Interviewer: What surface does this nanobody cover on its target, the Smr domain-containing protein from Metamycoplasma?

The target sequence is: MKFNFFPMVLDLHGYDVNSATAAILNALYEFKQDEYNNYFDIIVGIGSGIIRQITEDLLDKEGYYWKNIGNNLAKIRVFKK

The starting nanobody is: QLQLVESGGGLVQPGGSLRLSCEASGFFIRIYNVGWYRQAPGKQRELVAFITNLGSTDYADSVKGRFTISRDNAKNTVYLQMNSLRPEDTAIYYCAASKFTTSRSTAYWGKGTPVTVSS

The predicted pose of the binder on its target:
């Protein structure tokens, strides 16, 4: 385990579809550059599910393995390729 | 000068409580995710509590129900309320702040505040 490791967490509460899409793509770019984190987490909330759906679809399109974390499916964990 | 300063550590008996503070200076904590970490002698540093810039929280299993992280953006400060303390909570506690949209190399770390839980 690396010293000074800080978790990468993207909180999407309050985002619309366009803003969430842009934020996710930027986060994936940053994650790809990162040498220290084996995963990062996206908080998608539990509302209508639209942000969750676009997040899952975008992760699939970009070729990332991911899984839901937590009991209410509010968080998605994205793993390094 | 950009820095995080922890305070509130000390010696406390088992079952006691402490409140740690992490005050940011030279930047606004409001736009940062913040984590509280601890490191006991001979052990790896571990994350104990985390709060996002939007207020979502998460905790290590070992502290759930006993520790509460909170933020007060008007005071530029993040807190860790530690209740029902146990000897195994003895460690140096650090706060750290980072933004997702910047490289991890721009994370700010405090110098730490020691906590000793002992009879």
């Amino acid at each position: 385990m690396k010293f000074n490791f800080f978790p990468m967490v993207l909180d999407l509460h309050g985002y619309d579809v366009n803003s969430a899409t842009a934020a996710i793509l930027n986060a994936l770019y940053e994650f790809k550059q990162d040498e220290y984190n084996n995963y990062f987490d996206i908080i998608v909330g539990i509302g209508s599910g639209i942000i969750r759906q676009i997040t899952e679809d975008l992760l699939d399109k970009e070729g990332y393995y991911w899984k839901n974390i937590g009991n209410n499916l509010a968080k998605i964990r994205v793993f390094k390729k | 000068q950009l820095q995080l300063v922890e305070s509130g550590g000390g010696l406390v008996q088992p079952g006691g409580s402490l409140r740690l503070s992490c005050e940011a200076s030279g930047f606004f904590i409001r736009i940062y995710n913040v984590g509280w970490y601890r490191q006991a002698p001979g052990k790896q540093r571990e994350l104990v509590a985390f709060i996002t810039n939007l207020g979502s929280t998460d905790y290590a299993d070992s502290v759930k129900g006993r520790f509460t992280i909170s933020r007060d953006n008007a005071k530029n400060t993040v807190y860790l309320q530690m209740n029902s303390l146990r000897p195994e909570d003895t460690a140096i506690y650090y706060c750290a702040a980072s933004k997702f949209t910047t490289s991890r190399s721009t994370a700010y770390w405090g110098k730490g505040t020691p906590v000793t839980v002992s009879s």

Designer: It covers the target's N-terminal loop around Phe5, Phe6 and Pro7, the following strand from Met8 to Asp11, and neighbours including Ala27 on a helix and Lys75 on another strand. Numbering is sequential along each chain, not by an antibody scheme. All structures and binding effects here are computed rather than measured.

Interviewer: How does serine 98 to isoleucine, in the binder's CDR3, change binding?

Designer: Ser98 rests against target Phe6, and the replacement is predicted to erode binding. No reliable pose emerges, so I can only suggest that a side chain branching close to the backbone fits poorly here. The starting design remains the current lead.

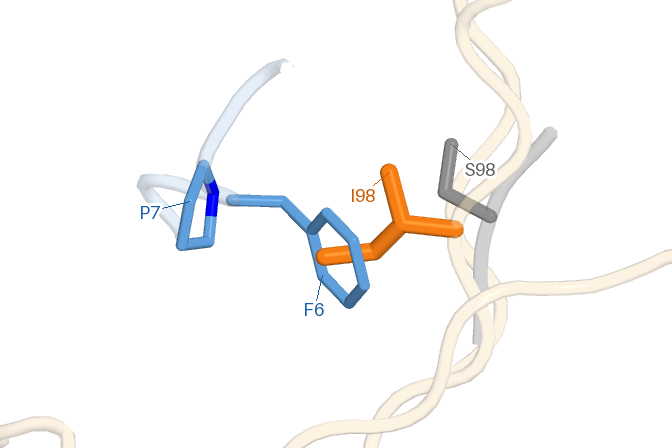
Serine 98 to isoleucine, overlaid on the earlier pose near target Phe6 and Pro7, with the old side chain gray, the new one orange and target residues blue. Each close-up shows one of several predicted models, with close polar atoms joined by dashes; the text follows the consensus of the predictions, so the two can differ.

Interviewer: Does threonine 52 to valine, in CDR2, hurt binding?

Designer: Thr52 lies against target Asp11 and hydrogen-bonds to it. Yes, predicted binding suffers, and the mutant cannot be placed with confidence. Valine has a similar shape but no hydroxyl, so the likely cost is a lost bond with nothing to compensate.

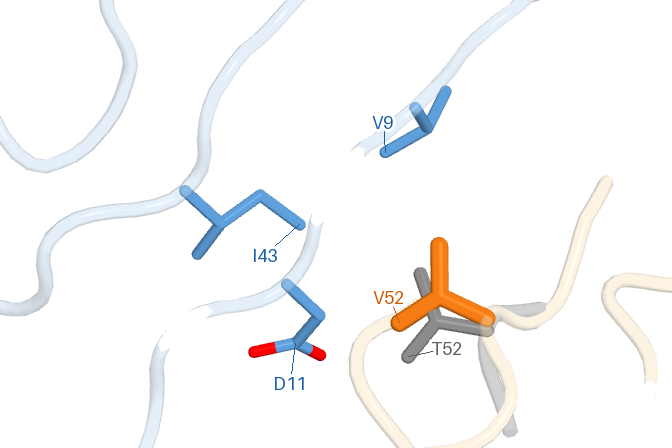
Threonine 52 to valine, overlaid on the earlier pose near target Val9, Asp11 and Ile43.

Interviewer: How does leucine 54 to glycine, with threonine 102 to glutamine, rank?

Designer: Leu54 in CDR2 touches target Asp11 and His13, while Thr102 in CDR3 has no steady partner. The mutant is predicted to rank above the current lead and replaces it. Gly54 only grazes target Asp11, and Gln102 target Glu30. Elsewhere, contacts form with target Phe3, Phe5 and Val9, while some with Phe6 disappear. That resettling may explain the gain, but neither replacement can be credited alone.

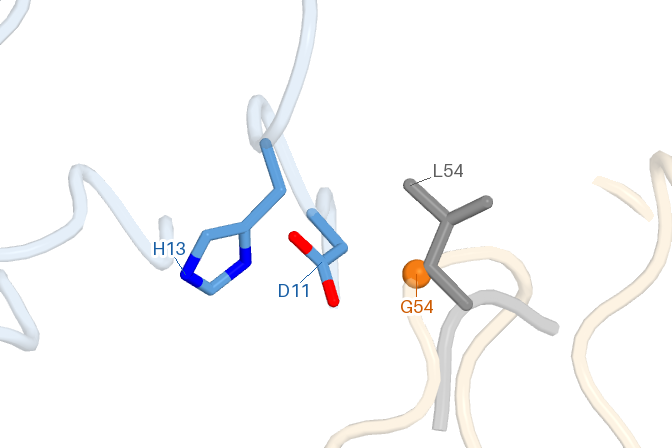
Leucine 54 to glycine, beside target Asp11 and His13.

Interviewer: What do serine 56 to arginine and serine 98 to glycine do together?

Designer: Ser56 in CDR2 hydrogen-bonds to target Asp11, and Ser98 touches target Phe6. Predicted binding erodes severely, leaving no dependable pose. Arginine can pair with aspartate but may be too long here, and glycine may loosen CDR3.

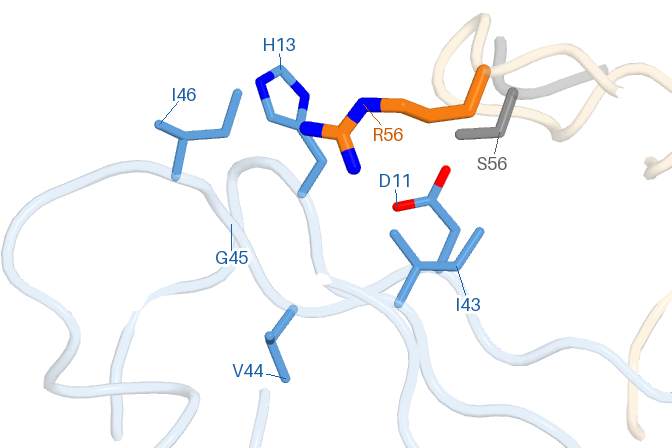
Serine 56 to arginine, near target Asp11, His13 and Ile43 through Ile46.

Interviewer: Does serine 98 to tryptophan hurt binding?

Designer: The serine's only partner is target Phe6. No, this is predicted to help, and Trp98 joins the current lead. It lies against both Phe6 and Pro7 of the target and hydrogen-bonds to the Pro7 backbone. The indole probably suits this loop by offering a broad face and an NH donor together. Binder Asp58 also regains a salt bridge to target Lys75, though binder Asn33 loses its bond to the target's Val9 backbone.

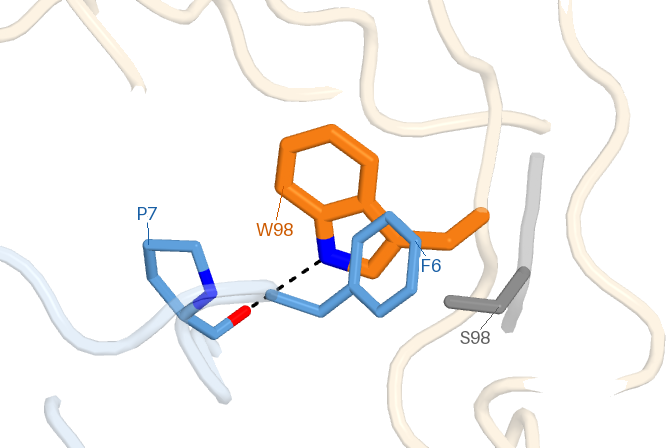
Serine 98 to tryptophan, beside target Phe6 and Pro7.

Interviewer: Where does tryptophan 98 to glycine rank?

Designer: Trp98 covers target Phe6 and Pro7, and the prediction puts this mutant below the current lead. Glycine scarcely reaches Phe6, the pose shifts, and contacts with target Phe3 fall away. The indole seems to help position the whole binder.

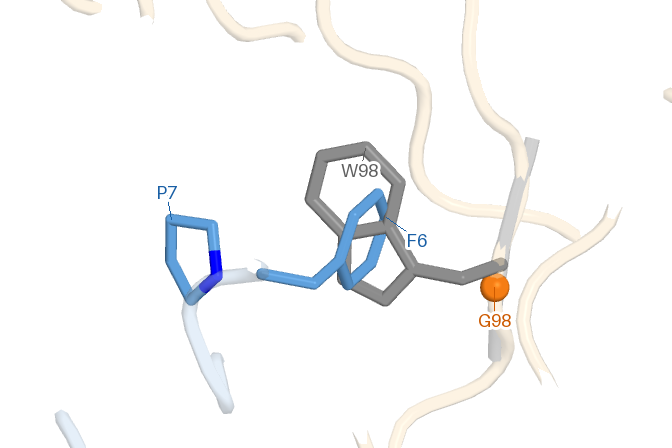
Tryptophan 98 to glycine, beside target Phe6 and Pro7.

Interviewer: How does phenylalanine 50 to valine, in CDR2, affect binding?

Designer: Phe50 spans target Phe3, Pro7 and Val9. The replacement weakens modelled binding. Valine keeps only Phe3, so although it is hydrophobic, it appears too short to bridge this patch.

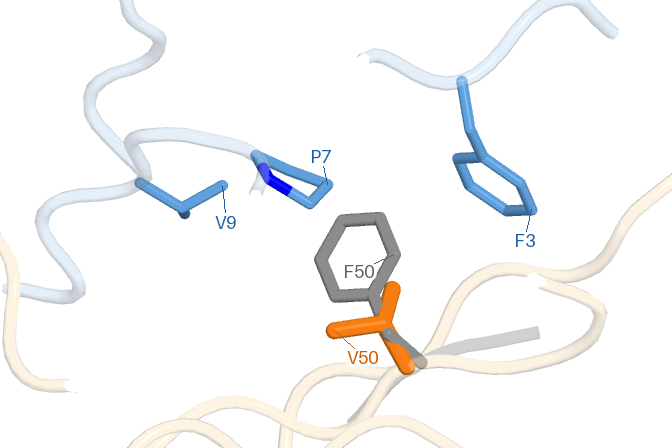
Phenylalanine 50 to valine, among target Phe3, Pro7 and Val9.

Interviewer: Does tryptophan 98 to glutamate hurt?

Designer: Trp98 contacts target Phe6 and Pro7, including the backbone bond. Yes, predicted binding drops sharply. Glutamate retains only Phe6, and the binder shifts, giving up contacts with target Phe3 and Phe5. A carboxylate probably sits badly among nonpolar rings, and it cannot donate a hydrogen bond to a backbone carbonyl.

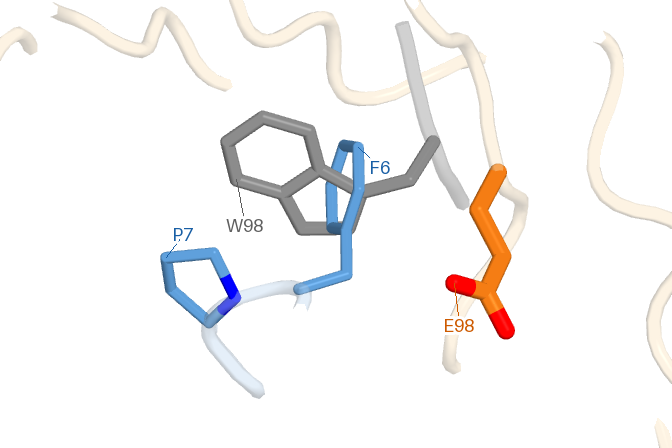
Tryptophan 98 to glutamate, beside target Phe6 and Pro7.

Interviewer: How does tryptophan 98 to phenylalanine, with alanine 107 to lysine, compare?

Designer: Both CDR3 residues touch target Phe6, and Trp98 also holds target Pro7. The computed ranking is below the current lead. Phe98 still meets both residues and Lys107 meets Phe6, but the bond to the Pro7 backbone is gone. The missing indole NH could be responsible, as could the added charge.

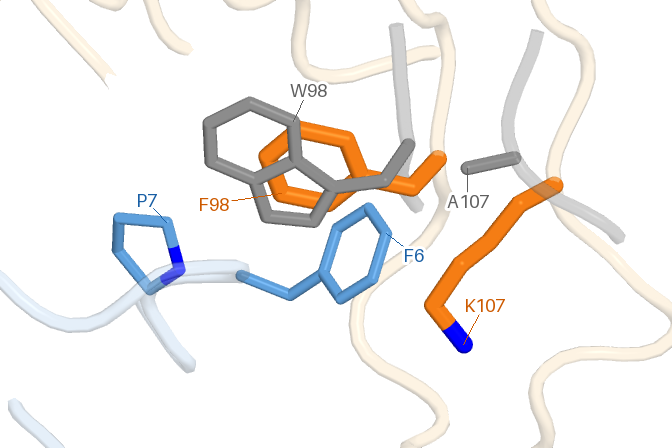
Tryptophan 98 to phenylalanine and alanine 107 to lysine, near target Phe6 and Pro7.

Interviewer: What is the effect of tryptophan 98 to serine with threonine 106 to serine?

Designer: Trp98 engages target Phe6 and Pro7, whereas Thr106 in CDR3 makes no lasting contact. Binding is expected to weaken. Ser98 reaches only Phe6, and Ser106 still has no partner, so losing the indole is the likelier cause.

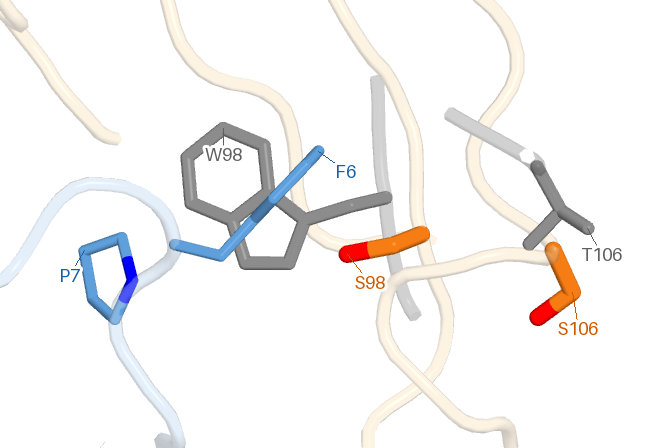
Tryptophan 98 to serine and threonine 106 to serine, with target Phe6 and Pro7.

Interviewer: Does tryptophan 98 to serine hurt when paired with arginine 104 to isoleucine?

Designer: Arg104 in CDR3 lies against target Phe6 and Tyr36, and Trp98 against Phe6 and Pro7. Yes, the predicted loss is large. Ile104 touches target Phe5 instead, Ser98 keeps only Phe6, and binder Trp109 loses Phe6. The previous mutant also has Ser98 and suffers less, which suggests that arginine's reach matters, though its replacement is not tested alone.

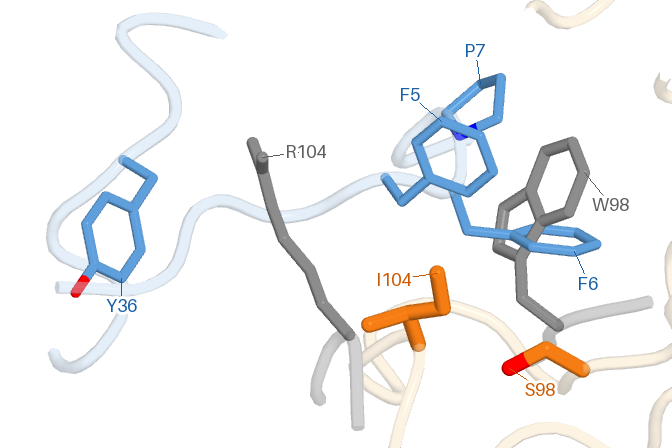
Arginine 104 to isoleucine and tryptophan 98 to serine, near target Phe5, Phe6, Pro7 and Tyr36.

Interviewer: Where does threonine 101 to histidine, in CDR3, rank?

Designer: Thr101 leans on Glu30 of the target helix. The mutant is predicted to be level with the current lead and is not kept. Histidine touches Glu30 and also target Asp34, but extra contact with these acidic residues apparently adds little.

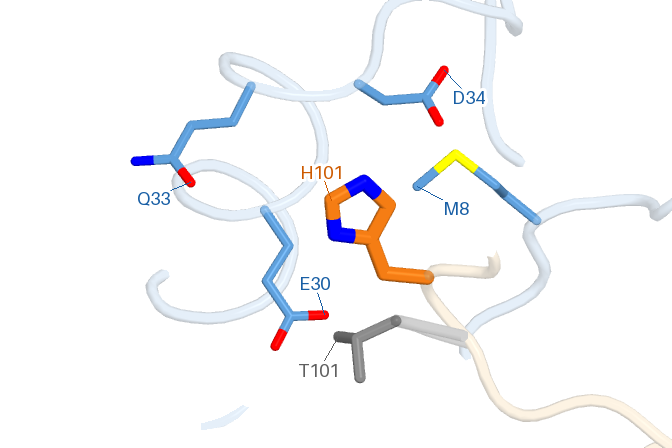
Threonine 101 to histidine, near target Met8, Glu30, Gln33 and Asp34.

Interviewer: How do phenylalanine 50 to leucine and phenylalanine 100 to lysine change binding?

Designer: Phe50 covers target Phe3, Pro7 and Val9. Phe100 in CDR3 nestles among target Met8, Val9, Leu10, Ala27, Glu30 and Phe40. Computed binding falls steeply. Leu50 keeps only Pro7, while Lys100 skims its site and loses Ala27 and Phe40. This largely nonpolar hollow probably disfavors a charge, though both replacements may contribute.

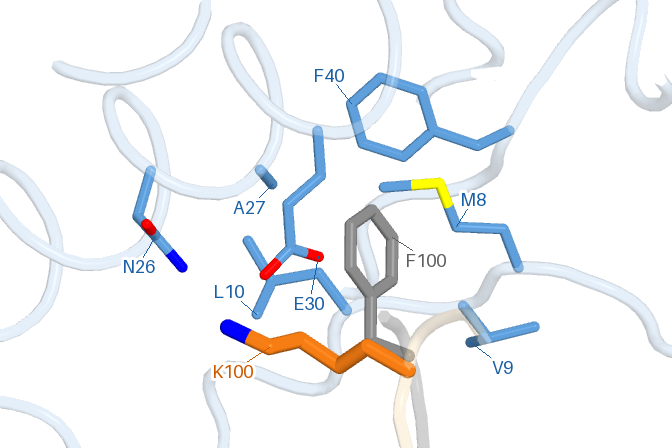
Phenylalanine 100 to lysine, near target Met8, Leu10, Ala27, Glu30 and Phe40.

Interviewer: Does phenylalanine 50 to leucine hurt by itself?

Designer: The ring again starts on target Phe3, Pro7 and Val9. Yes, it hurts predicted binding, but less than the pair does. Leucine keeps Phe3 and Pro7 and, like valine, misses Val9, so the ring's span seems important. The pair's deeper loss therefore points to Lys100.

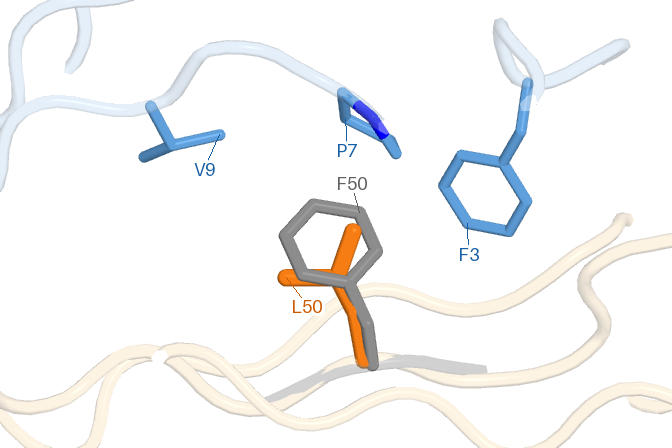
Phenylalanine 50 to leucine, among target Phe3, Pro7 and Val9.

Interviewer: How does glycine 54 to tyrosine, with tyrosine 59 to arginine, rank?

Designer: In CDR2, Gly54 brushes target Asp11 and His13, and Tyr59 brushes target Met1 and Phe3. The prediction is level with the current lead, which stays. Tyr54 settles against Asp11, His13 and target Tyr15, while Arg59 grazes Phe3. The contacts do not explain why the added packing brings no gain.

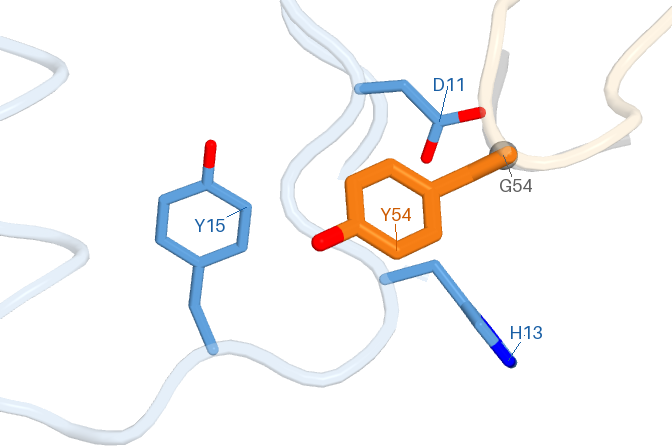
Glycine 54 to tyrosine, beside target Asp11, His13 and Tyr15.

Interviewer: What does tyrosine 59 to methionine do?

Designer: Tyr59 has only glancing contact with target Met1 and Phe3. The replacement leaves predicted binding about as it is and is not carried forward. Methionine hardly reaches Phe3, suggesting that this position is peripheral.

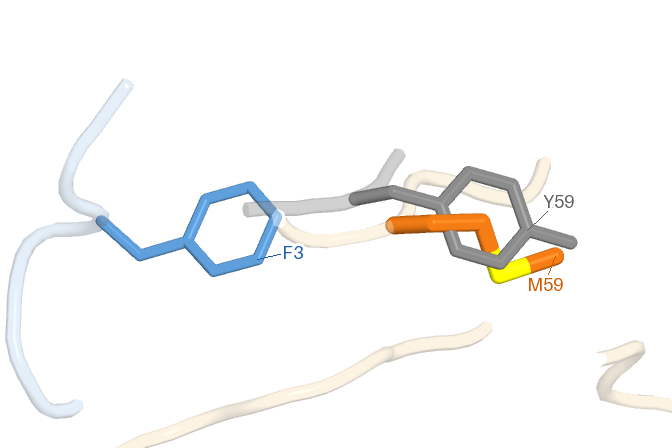
Tyrosine 59 to methionine, near target Phe3.

Interviewer: Does phenylalanine 50 to proline, with asparagine 53 to aspartate, hurt?

Designer: Phe50 bridges target Phe3, Pro7 and Val9, and Asn53 in CDR2 has no regular partner. Yes, modelled binding is weaker. Pro50 misses Val9, and Asp53 just reaches target Asp11. Lost packing, proline's backbone constraint or repulsion between the aspartates could each play a part.

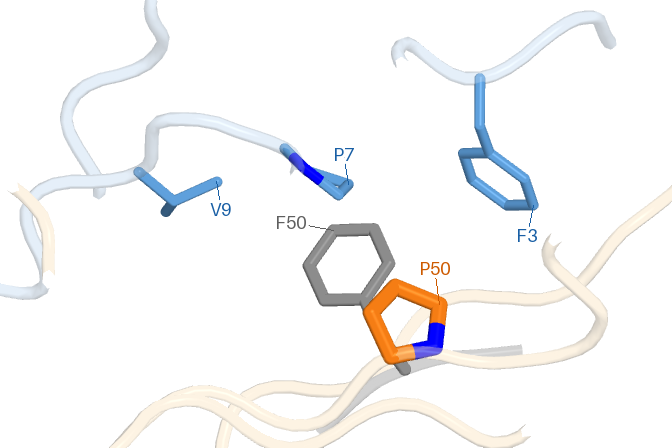
Phenylalanine 50 to proline, among target Phe3, Pro7 and Val9.

Interviewer: Where does threonine 101 to glycine rank?

Designer: Thr101 sits against target Glu30. The mutant is predicted to rank above the current lead, so Gly101 is kept. It makes only faint contact with Glu30, but binder Ser103 now meets target Phe6. Glycine may let CDR3 bend in a way that threonine and histidine do not.

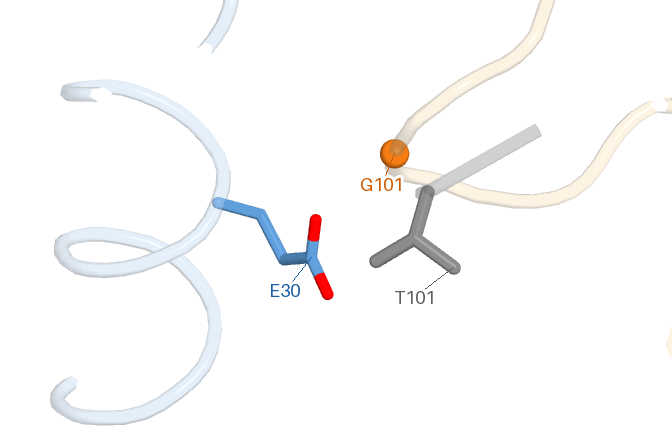
Threonine 101 to glycine, beside target Glu30.

Interviewer: How do threonine 52 to valine and serine 56 to phenylalanine change binding?

Designer: Thr52 touches target Val9 and hydrogen-bonds to Asp11, while Ser56 bonds to target Asp11 and His13. The pair boosts predicted binding, and both are kept. Val52 stays on Val9, and Phe56 spreads over target Val9, Asp11, Ile43 and Lys75, its backbone still bonded to Asp11. Hydrophobic packing seems to outweigh the lost side-chain bonds. Val52 alone is unfavorable in the starting design, so it may depend on Phe56 or on the intervening replacements.

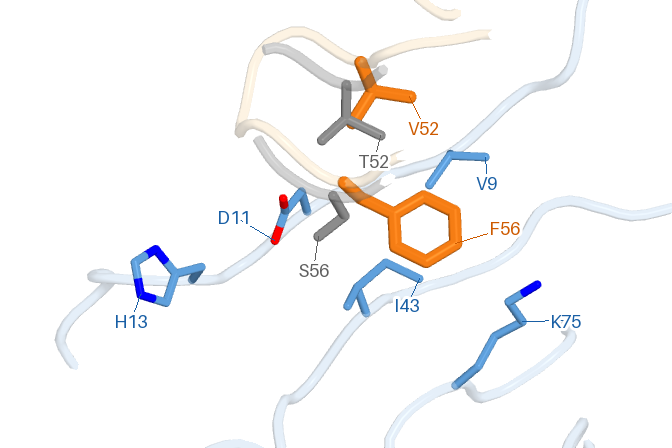
Serine 56 to phenylalanine and threonine 52 to valine, near target Val9, Asp11, His13, Ile43 and Lys75.

Interviewer: Which design is best overall?

Designer: The one carrying Val52, Gly54, Phe56, Trp98, Gly101 and Gln102. Its predicted binding is far better than the starting design's, and its interface is modelled with confidence.

Its sequence is: QLQLVESGGGLVQPGGSLRLSCEASGFFIRIYNVGWYRQAPGKQRELVAFIVNGGFTDYADSVKGRFTISRDNAKNTVYLQMNSLRPEDTAIYYCAAWKFGQSRSTAYWGKGTPVTVSS

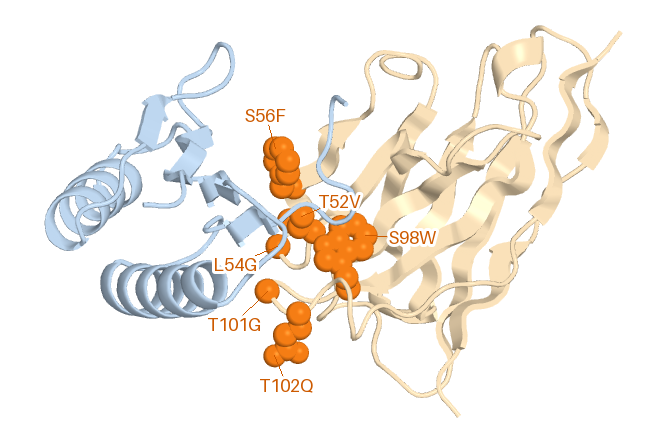
The whole final complex, with the target pale blue, the binder pale orange and side chains that differ from the start as orange spheres.

Interviewer: What does this target want from a binder?

Designer: The predictions favor aromatic side chains along the target's N-terminal loop and the strand after it. At binder position 98 they favor tryptophan, which covers target Phe6 and Pro7 and bonds to the backbone. They favor phenylalanine at 50, spanning target Phe3, Pro7 and Val9, and at 100, in the hollow between the target's strands and helix. Binder Phe56, paired with Val52, extends the packing to target Ile43.

Around these, binder Tyr37, Arg104, Ala107 and Trp109 surround target Phe6, and binder Asp58 pairs with target Lys75. Glycine is favored at binder position 101, while 59 appears tolerant. The predictions argue against shrinking the rings at 50 or 98, putting glutamate at 98 or lysine at 100, and probably against isoleucine at 104. They also disfavor giving up hydrogen bonds to target Asp11 without new packing in return.